# Fitting a helical minibinder to a bacterial RNA-binding protein

A protein surface that mixes hydrophobic side chains, charged groups and exposed backbone poses a chemical problem: a binder must cover the nonpolar parts while compensating any polar group that it takes away from water. The target here, an RNA-binding protein from Bacillota (possibly a single domain of it), presented such a surface across helix, strand and loops.

Target sequence: MLTNVQKRFLRKEAHDIDAIFQVGKGGVSPNLIKQVAEALEVRELIKISILQNCDEPKEEVAEMISSRSGSELVQIIGRTIILYKESRNKKQIQLP

The binder was a three-helix miniprotein of 63 residues.

Starting sequence: SEFSEAIRAFLRNEDDKPLYTAFRNYFIAVGESDTADDSDPAVRAAREAFIREYRAFRRRQQQ

Modelled complex:
């Protein structure tokens, strides 16, 4: 869904954002997905960190979260996942 | 629920460091937990701490 130009824009926008969720040994849970979806509706762009005790490959974690939350995977950097989803109620980020 | 309210308050007010810290600690406790729910005392304690910080945040907003 996102173009390469839009992903580059979102990566720049995400530069100063703190990660607000962590994924650990329990992996990707339904509760995490619910909270991620709520966060995306408010902020549209969030970071999630993967704790060292998470044994799942980061690419699989990222795909599972983006798929289950209905969000776009913007980037994986190290153990950080960047997700985007346009808010249904209050658009904030103007994509190029 | 008050937990859901606390989540939304944090999401809209990321500059409040005590609230952010409690939010982060909750999800760290969840990530370190085998059950990832309130049956784990550490998860339950972190959830309660987050709600307490939400209540403190609300009191600060009234000033």
């Amino acid at each position: 869904m996102l173009t390469n130009v839009q992903k580059r824009f979102l990566r720049k926008e995400a530069h100063d954002i703190d990660a607000i969720f962590q994924v650990g040994k329990g992996g990707v849970s339904p509760n995490l997905i619910k909270q991620v979806a709520e966060a995306l509706e408010v902020r549209e762009l969030i970071k999630i960190s993967i704790l060292q005790n998470c044994d799942e490959p980061k690419e699989e974690v990222a795909e599972m979260i983006s798929s289950r939350s209905g969000s776009e995977l913007v980037q994986i950097i190290g153990r950080t996942i960047i997700l985007y989803k346009e808010s249904r109620n209050k658009k904030q980020i103007q994509l190029p | 629920s008050e937990f859901s309210e606390a989540i939304r308050a944090f999401l809209r007010n990321e500059d409040d460091k005590p609230l952010y810290t409690a939010f982060r600690n909750y999800f760290i406790a969840v990530g370190e937990s085998d059950t990832a729910d309130d049956s784990d005392p550490a998860v339950r304690a972190a959830r309660e701490a987050f709600i307490r910080e939400y209540r403190a945040f609300r009191r600060r907003q009234q000033q």

All structures and effects on binding described here were computed, not measured. Each variant was made from the working design, the best one up to that point, and compared with it. Substitutions always refer to the binder, and target residues are labelled as such.

## F3->Q

F3, near the start of helix 1, only grazed target Q35. Replacing it with glutamine was expected to reduce affinity sharply. The variant could not be placed reliably on the target. So marginal a contact did not explain the loss, although the ring may have supported the binder's own fold.

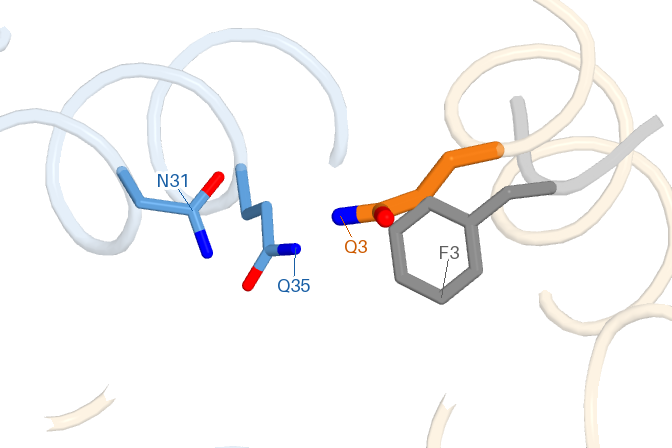
F3->Q near target N31 and Q35, with the old side chain in gray, the new one in orange and target residues in blue. Throughout, dashed lines are the polar contacts of just the one model drawn; the text counts only contacts that most of the models share.

## I7->Y

I7 in helix 1, which brushed target Q35 and E38, became tyrosine. Predicted affinity stayed about the same. Y7 lay against target F21, Q35 and E38 and hydrogen-bonded to the backbone of target Q35. Binder F27 gained contacts while binder L11 and F23 lost some, so the changes may have cancelled.

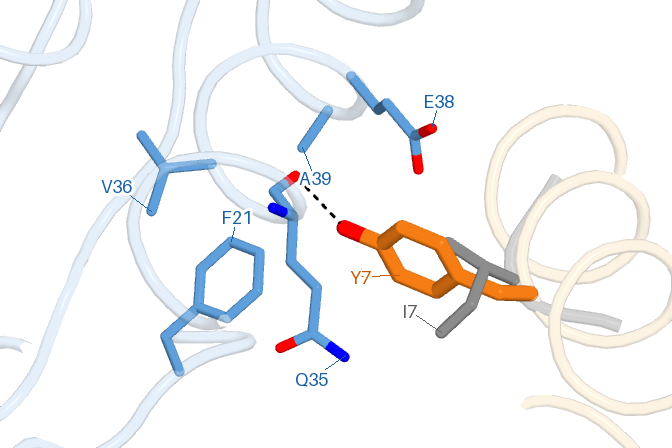
I7->Y with target F21, Q35, V36, E38 and A39.

## I7->F

The same lightly engaged isoleucine was changed to phenylalanine. This substitution was expected to enhance affinity, and it entered the working design. F7 rested on target F21, Q35 and E38, and binder F3 settled against target Q35, although binder F10, F23 and F27 gave up some interactions. The ring probably covered surface that the shorter isoleucine could hardly reach, with no hydroxyl to accommodate.

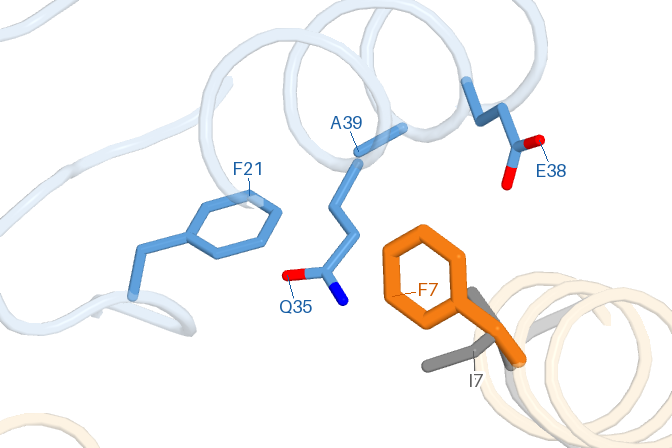
I7->F with target F21, Q35, E38 and A39.

## Y20->F + F23->W

In helix 2, Y20 made only glancing contact with target D18, and F23 leaned on target I20. Substituting both was expected to enhance affinity greatly, and the pair was carried forward.

F20 packed against target D18, while W23 met target F21 and hydrogen-bonded to the backbone of target I20. Binder F10 also regained a backbone hydrogen bond with target R43. Unlike phenylalanine, tryptophan has a ring NH that can satisfy a backbone carbonyl beside a hydrophobic patch. That plausibly helped, but neither substitution was tested alone.

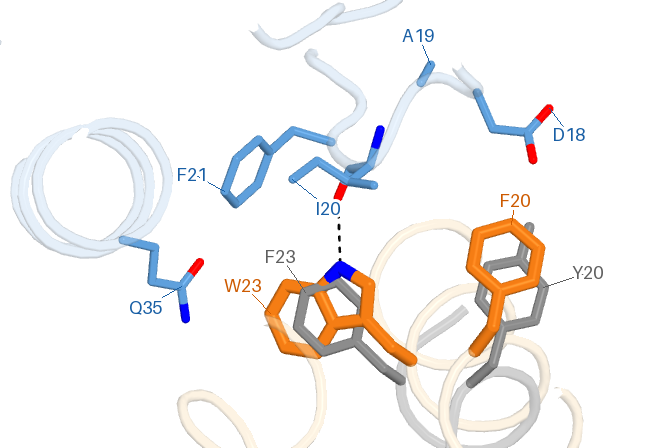
Y20->F + F23->W with target D18, A19, I20, F21 and Q35.

## I51->L

Binder I51 in helix 3 had no lasting contact with the target. With leucine there, affinity was expected to remain essentially unchanged. The new side chain also stayed off the interface, and the helix presumably accepted either isomer.

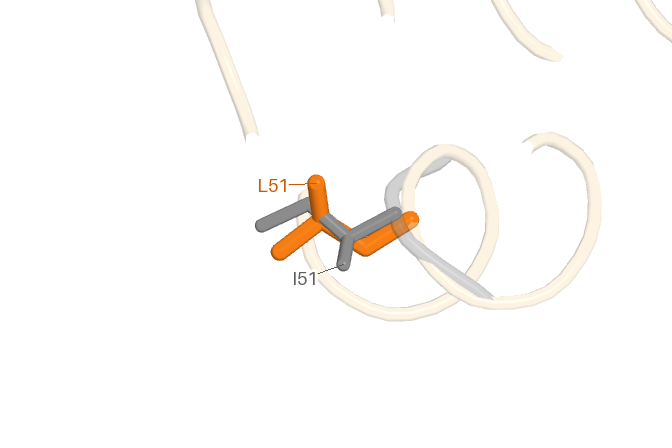
I51->L, with no target residue close enough to be drawn.

## F3->Y + D34->N

F3 lay at the fringe of target Q35, and D34, in the loop after helix 2, formed a salt bridge with target K25. Together, the substitutions were expected to reduce affinity. Y3 hydrogen-bonded to target Q35, but neutral N34 scarcely reached target K25, and binder L11 lost its packing against target R43. Removing the charge may have contributed, though the effects could not be separated.

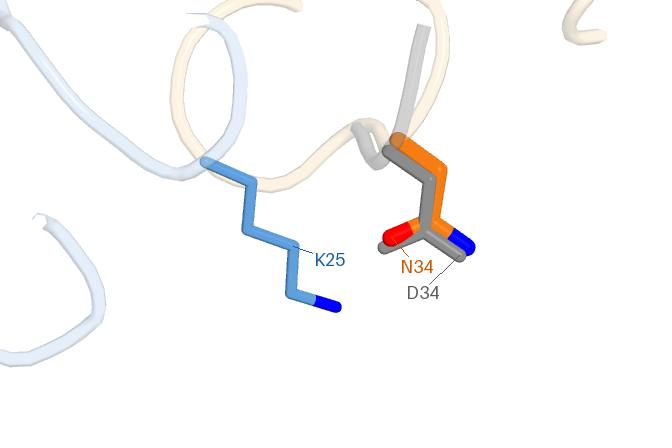
D34->N beside target K25.

## S33->Y

Loop residue S33, which skimmed target K25 and G26, was enlarged to tyrosine. A reduction in affinity was predicted. Y33 found no stable partner, and the salt bridge from binder D34 to target K25 disappeared. The bulky ring may have disturbed a loop shape that suited serine.

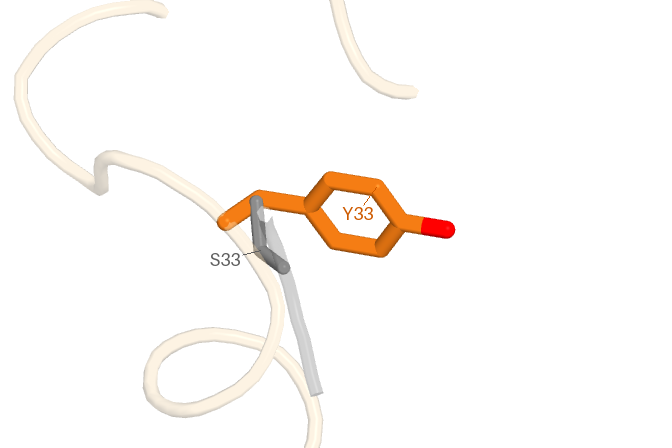
S33->Y, with no target residue near enough to be shown.

## F7->Y + D34->L

This variant altered both the F7 ring, seated on target F21, Q35 and E38, and D34, the partner of target K25. Little change in affinity was expected. Y7 traded contact with target F21 for a hydrogen bond to the backbone of target Q35, and L34 only brushed target K25 and G26. The salt bridge thus appeared dispensable, at least in this combination.

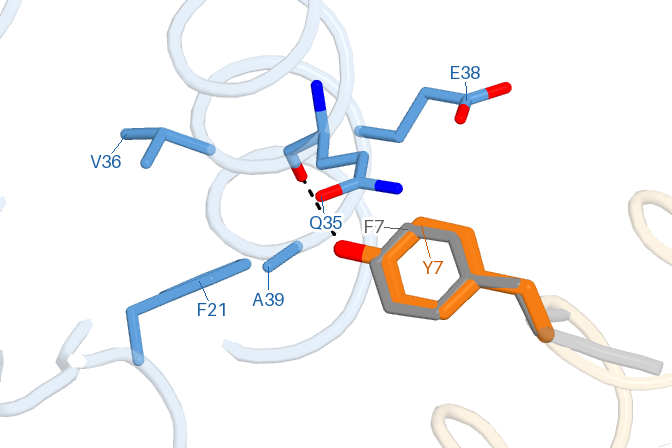
F7->Y with target F21, Q35, V36, E38 and A39.

## F10->S + E32->D

F10 in helix 1 covered target I20 and R43 and shared a backbone hydrogen bond with the latter. E32, at the end of helix 2, lightly touched target K25, L51 and N53. Shortening both side chains was expected to reduce affinity severely, and no dependable bound arrangement emerged. Loss of the aromatic ring was a plausible cause, but this pair could not establish it.

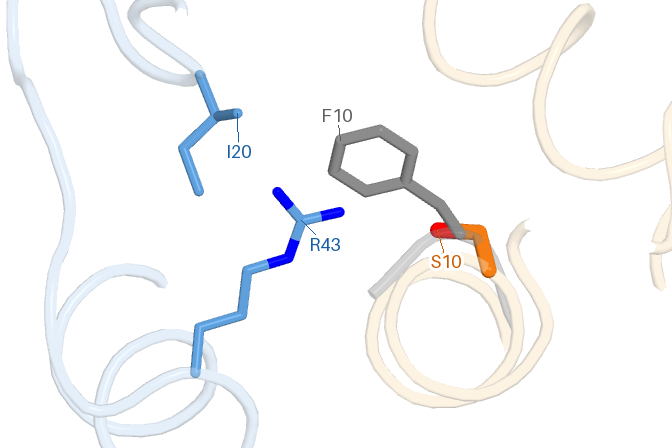
F10->S with target I20 and R43.

## F10->D

Here F10 alone was replaced, exchanging the ring over target I20 and R43 for aspartate. Predicted affinity fell steeply, and the binder's position on the target became uncertain. Aspartate might have been attracted to the arginine, but both variants at this position suggested that a large nonpolar surface mattered more.

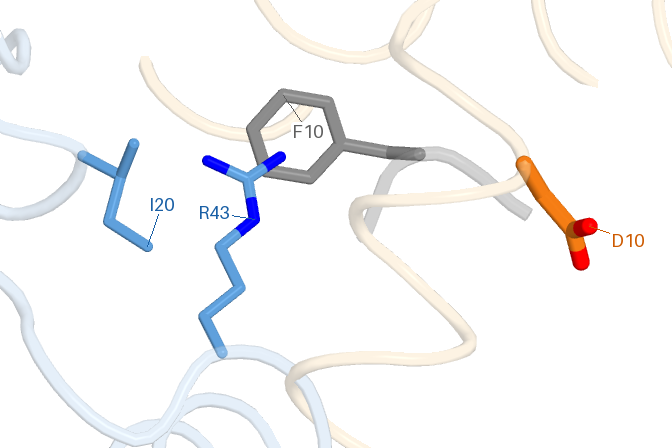
F10->D, laid onto the earlier design's pose, with target I20 and R43.

## G31->A

G31, late in helix 2, made a backbone hydrogen bond with target N53. Adding a methyl group was expected to enhance affinity, so alanine joined the working design.

A31 nestled against target Q22 and formed a backbone-to-backbone hydrogen bond with target K25. Binder F27 now reached target L32, and binder I28 met target Q22, although some interactions with target A19 and R43 were lost, including the salt bridge from binder E14. Alanine probably filled a small gap while also stabilizing the helix.

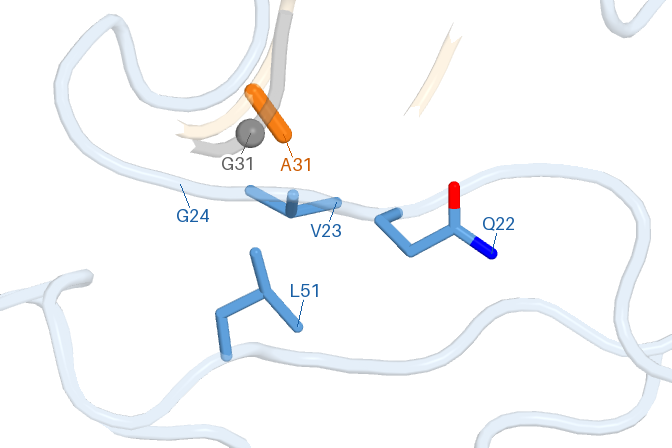
G31->A with target Q22, V23, G24 and L51.

## E32->Y

E32, which now shared a backbone hydrogen bond with target K25, was replaced by tyrosine. The variant was expected to bind about as well as the working design. Y32 lay across target L51 and N53, but this extra coverage apparently offered no net advantage.

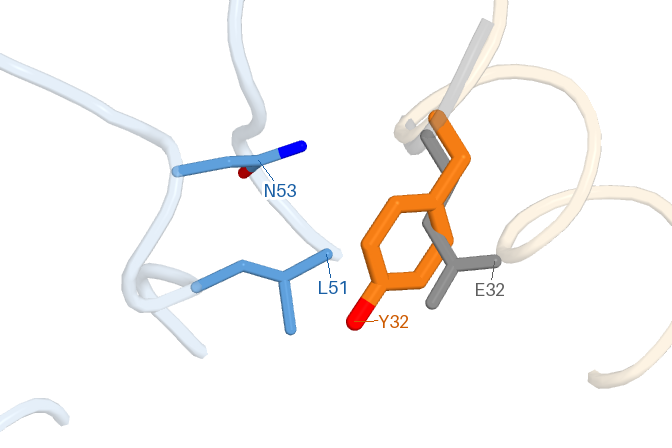
E32->Y with target L51 and N53.

## F7->Y

F7, still against target F21, Q35 and E38, received a hydroxyl with no accompanying substitution. The expected affinity hardly moved. Y7 again exchanged contact with target F21 for a hydrogen bond to the backbone of target Q35, perhaps an even trade. Tyrosine had earlier only matched isoleucine, so its value seemed to depend on the surrounding design.

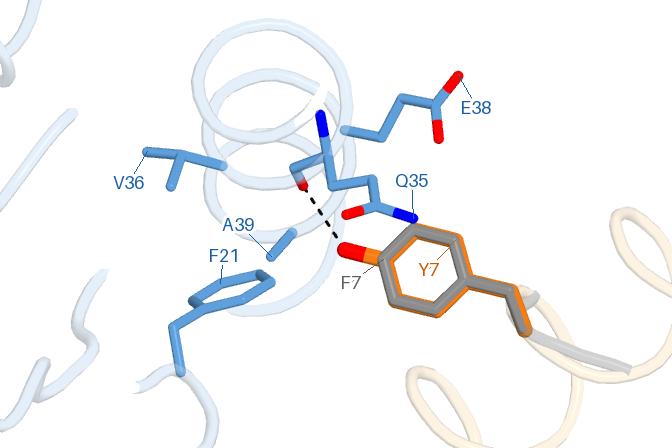
F7->Y among target F21, Q35, V36, E38 and A39.

## E14->W + F27->Y

E14, in the loop after helix 1, rested on target R43, while F27 in helix 2 contacted target F21, Q22 and L32. The double substitution was expected to leave affinity much as it was. W14 spread over target I17, I20, R43 and I46, and Y27 kept the ring's contacts while adding a hydrogen bond to target Q35. Binder F10 lost its backbone hydrogen bond with target R43, which may have offset the gains.

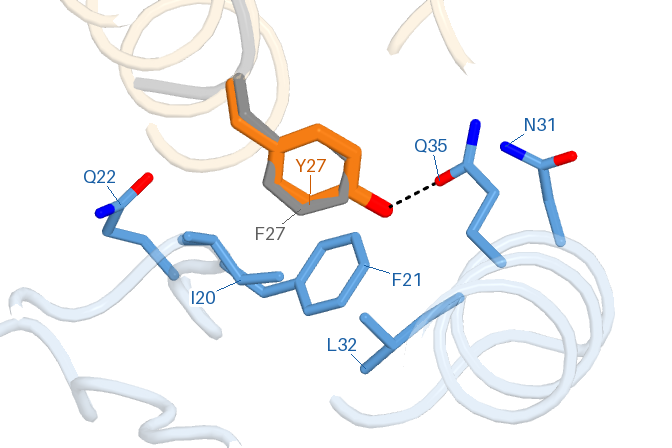
F27->Y with target I20, F21, Q22, N31, L32 and Q35.

## A31->L

A31, which touched target Q22 and bonded to the backbone of target K25, was enlarged to leucine. This was expected to reduce affinity drastically. L31 still met target Q22, but the backbone bond vanished, as did the salt bridge from binder D34 and some packing by binder F27 and I28. Leucine probably wedged the helix away from a space that suited a methyl group.

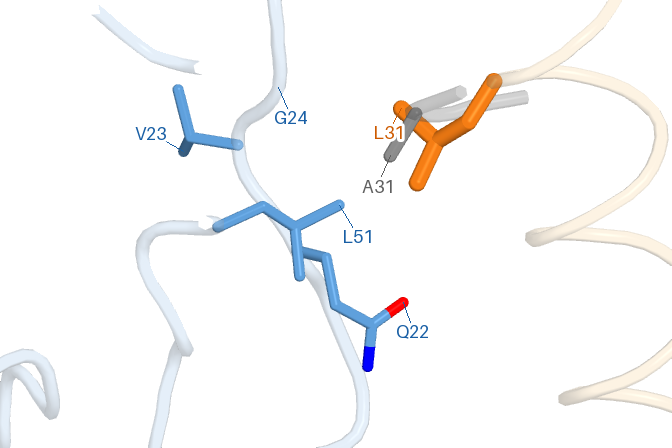
A31->L with target Q22, V23, G24 and L51.

## L11->F

L11 in helix 1 sat against target A39 and V42 and made a backbone hydrogen bond with target R43. With phenylalanine in its place, a large loss of affinity was expected. No trustworthy complex was obtained, so the cause remained uncertain, but the rigid ring may have been too bulky to fit against the target helix.

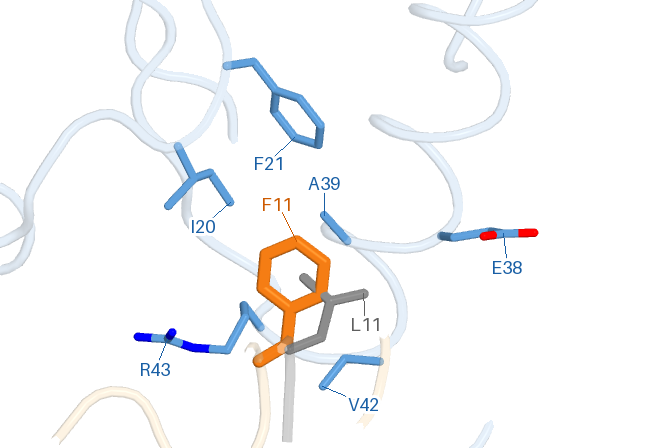
L11->F with target I20, F21, E38, A39, V42 and R43.

## E32->L

Leucine replaced E32, whose interaction was a backbone hydrogen bond with target K25. No appreciable effect on affinity was predicted. The leucine contacted target L51, and binder E14 recovered its salt bridge with target R43. Since glutamate, tyrosine and leucine fared alike, binder position 32 appeared permissive.

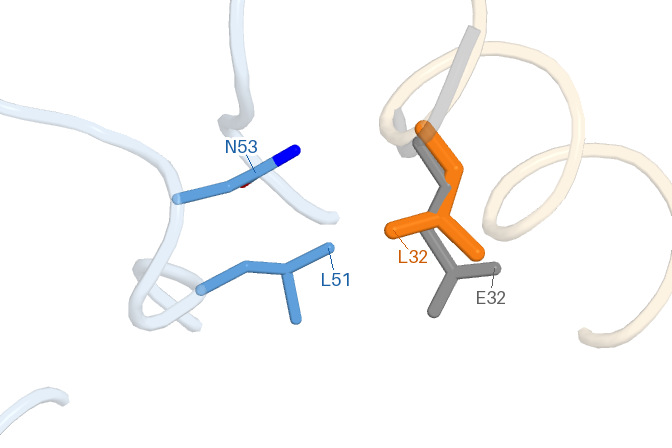
E32->L with target L51 and N53.

## F7->L + D34->Q

These substitutions removed the F7 ring from target F21, Q35 and E38 and the D34 charge from target K25. They were expected to reduce affinity greatly. L7 no longer reached target F21, Q34 only skirted target K25 and G26, and binder F10, F20 and I28 lost interactions. Because an uncharged residue 34 had been tolerated alongside Y7, the missing ring was the likelier cause, though it was not isolated.

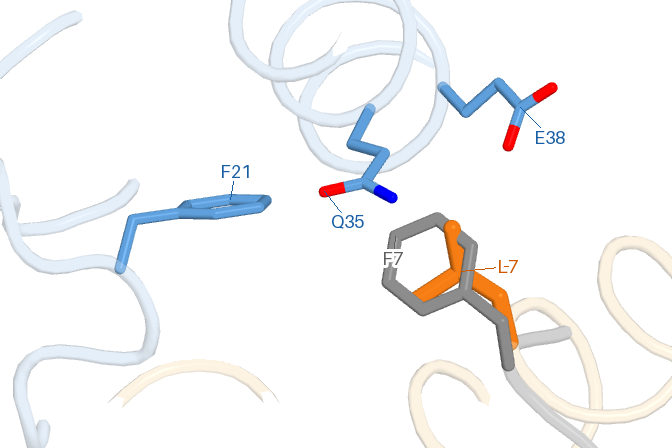
F7->L with target F21, Q35 and E38.

## A49->E

A49 in helix 3 made no persistent contact with the target. Introducing glutamate was expected to have little effect on affinity. E49 likewise found no partner on the target, and its charge probably remained in solvent.

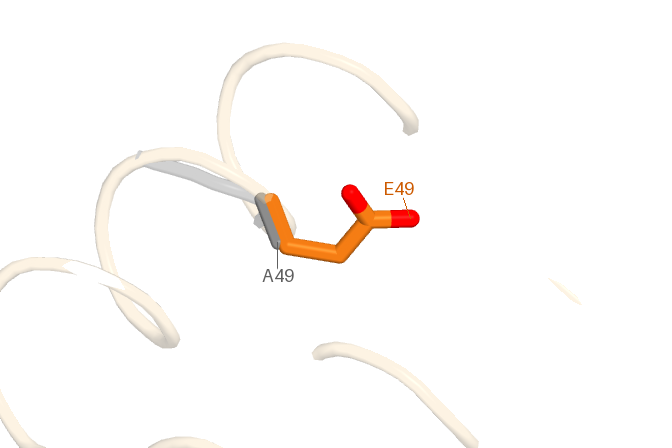
A49->E, with no target residue within drawing range.

## The resulting design

The best design overall carried I7->F + Y20->F + F23->W + G31->A. Together these substitutions were expected to enhance affinity greatly over the start, and the interface was modelled with confidence.

Final sequence: SEFSEAFRAFLRNEDDKPLFTAWRNYFIAVAESDTADDSDPAVRAAREAFIREYRAFRRRQQQ

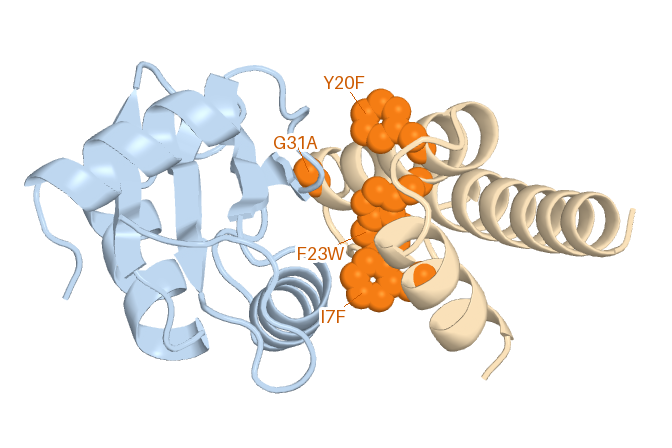
The whole final complex, with the target in pale blue, the binder in pale orange and the side chains that differ from the start as orange spheres.

## What this target wants from a binder

The predictions favored a largely hydrophobic face on helices 1 and 2, supported by backbone hydrogen bonds. On helix 1, this meant an aromatic residue at position 7 beside target F21, Q35 and E38, phenylalanine at 10 over target I20, and leucine at 11 against target A39 and V42. On helix 2, it meant F20 and W23 together, with the tryptophan bonded to the backbone of target I20, followed by F27 and I28 along target F21 and Q22. At position 31, alanine was preferred to both glycine and leucine.

Binder position 32 and the tested sites in helix 3 were tolerant, and the salt bridge from binder D34 to target K25 was retained without appearing essential. The predictions argued against small polar residues at position 10, glutamine at 3, and added bulk in the form of phenylalanine at 11, leucine at 31 or tyrosine at 33. They favored side chains matched to the available space, and extra contacts alone often brought no gain.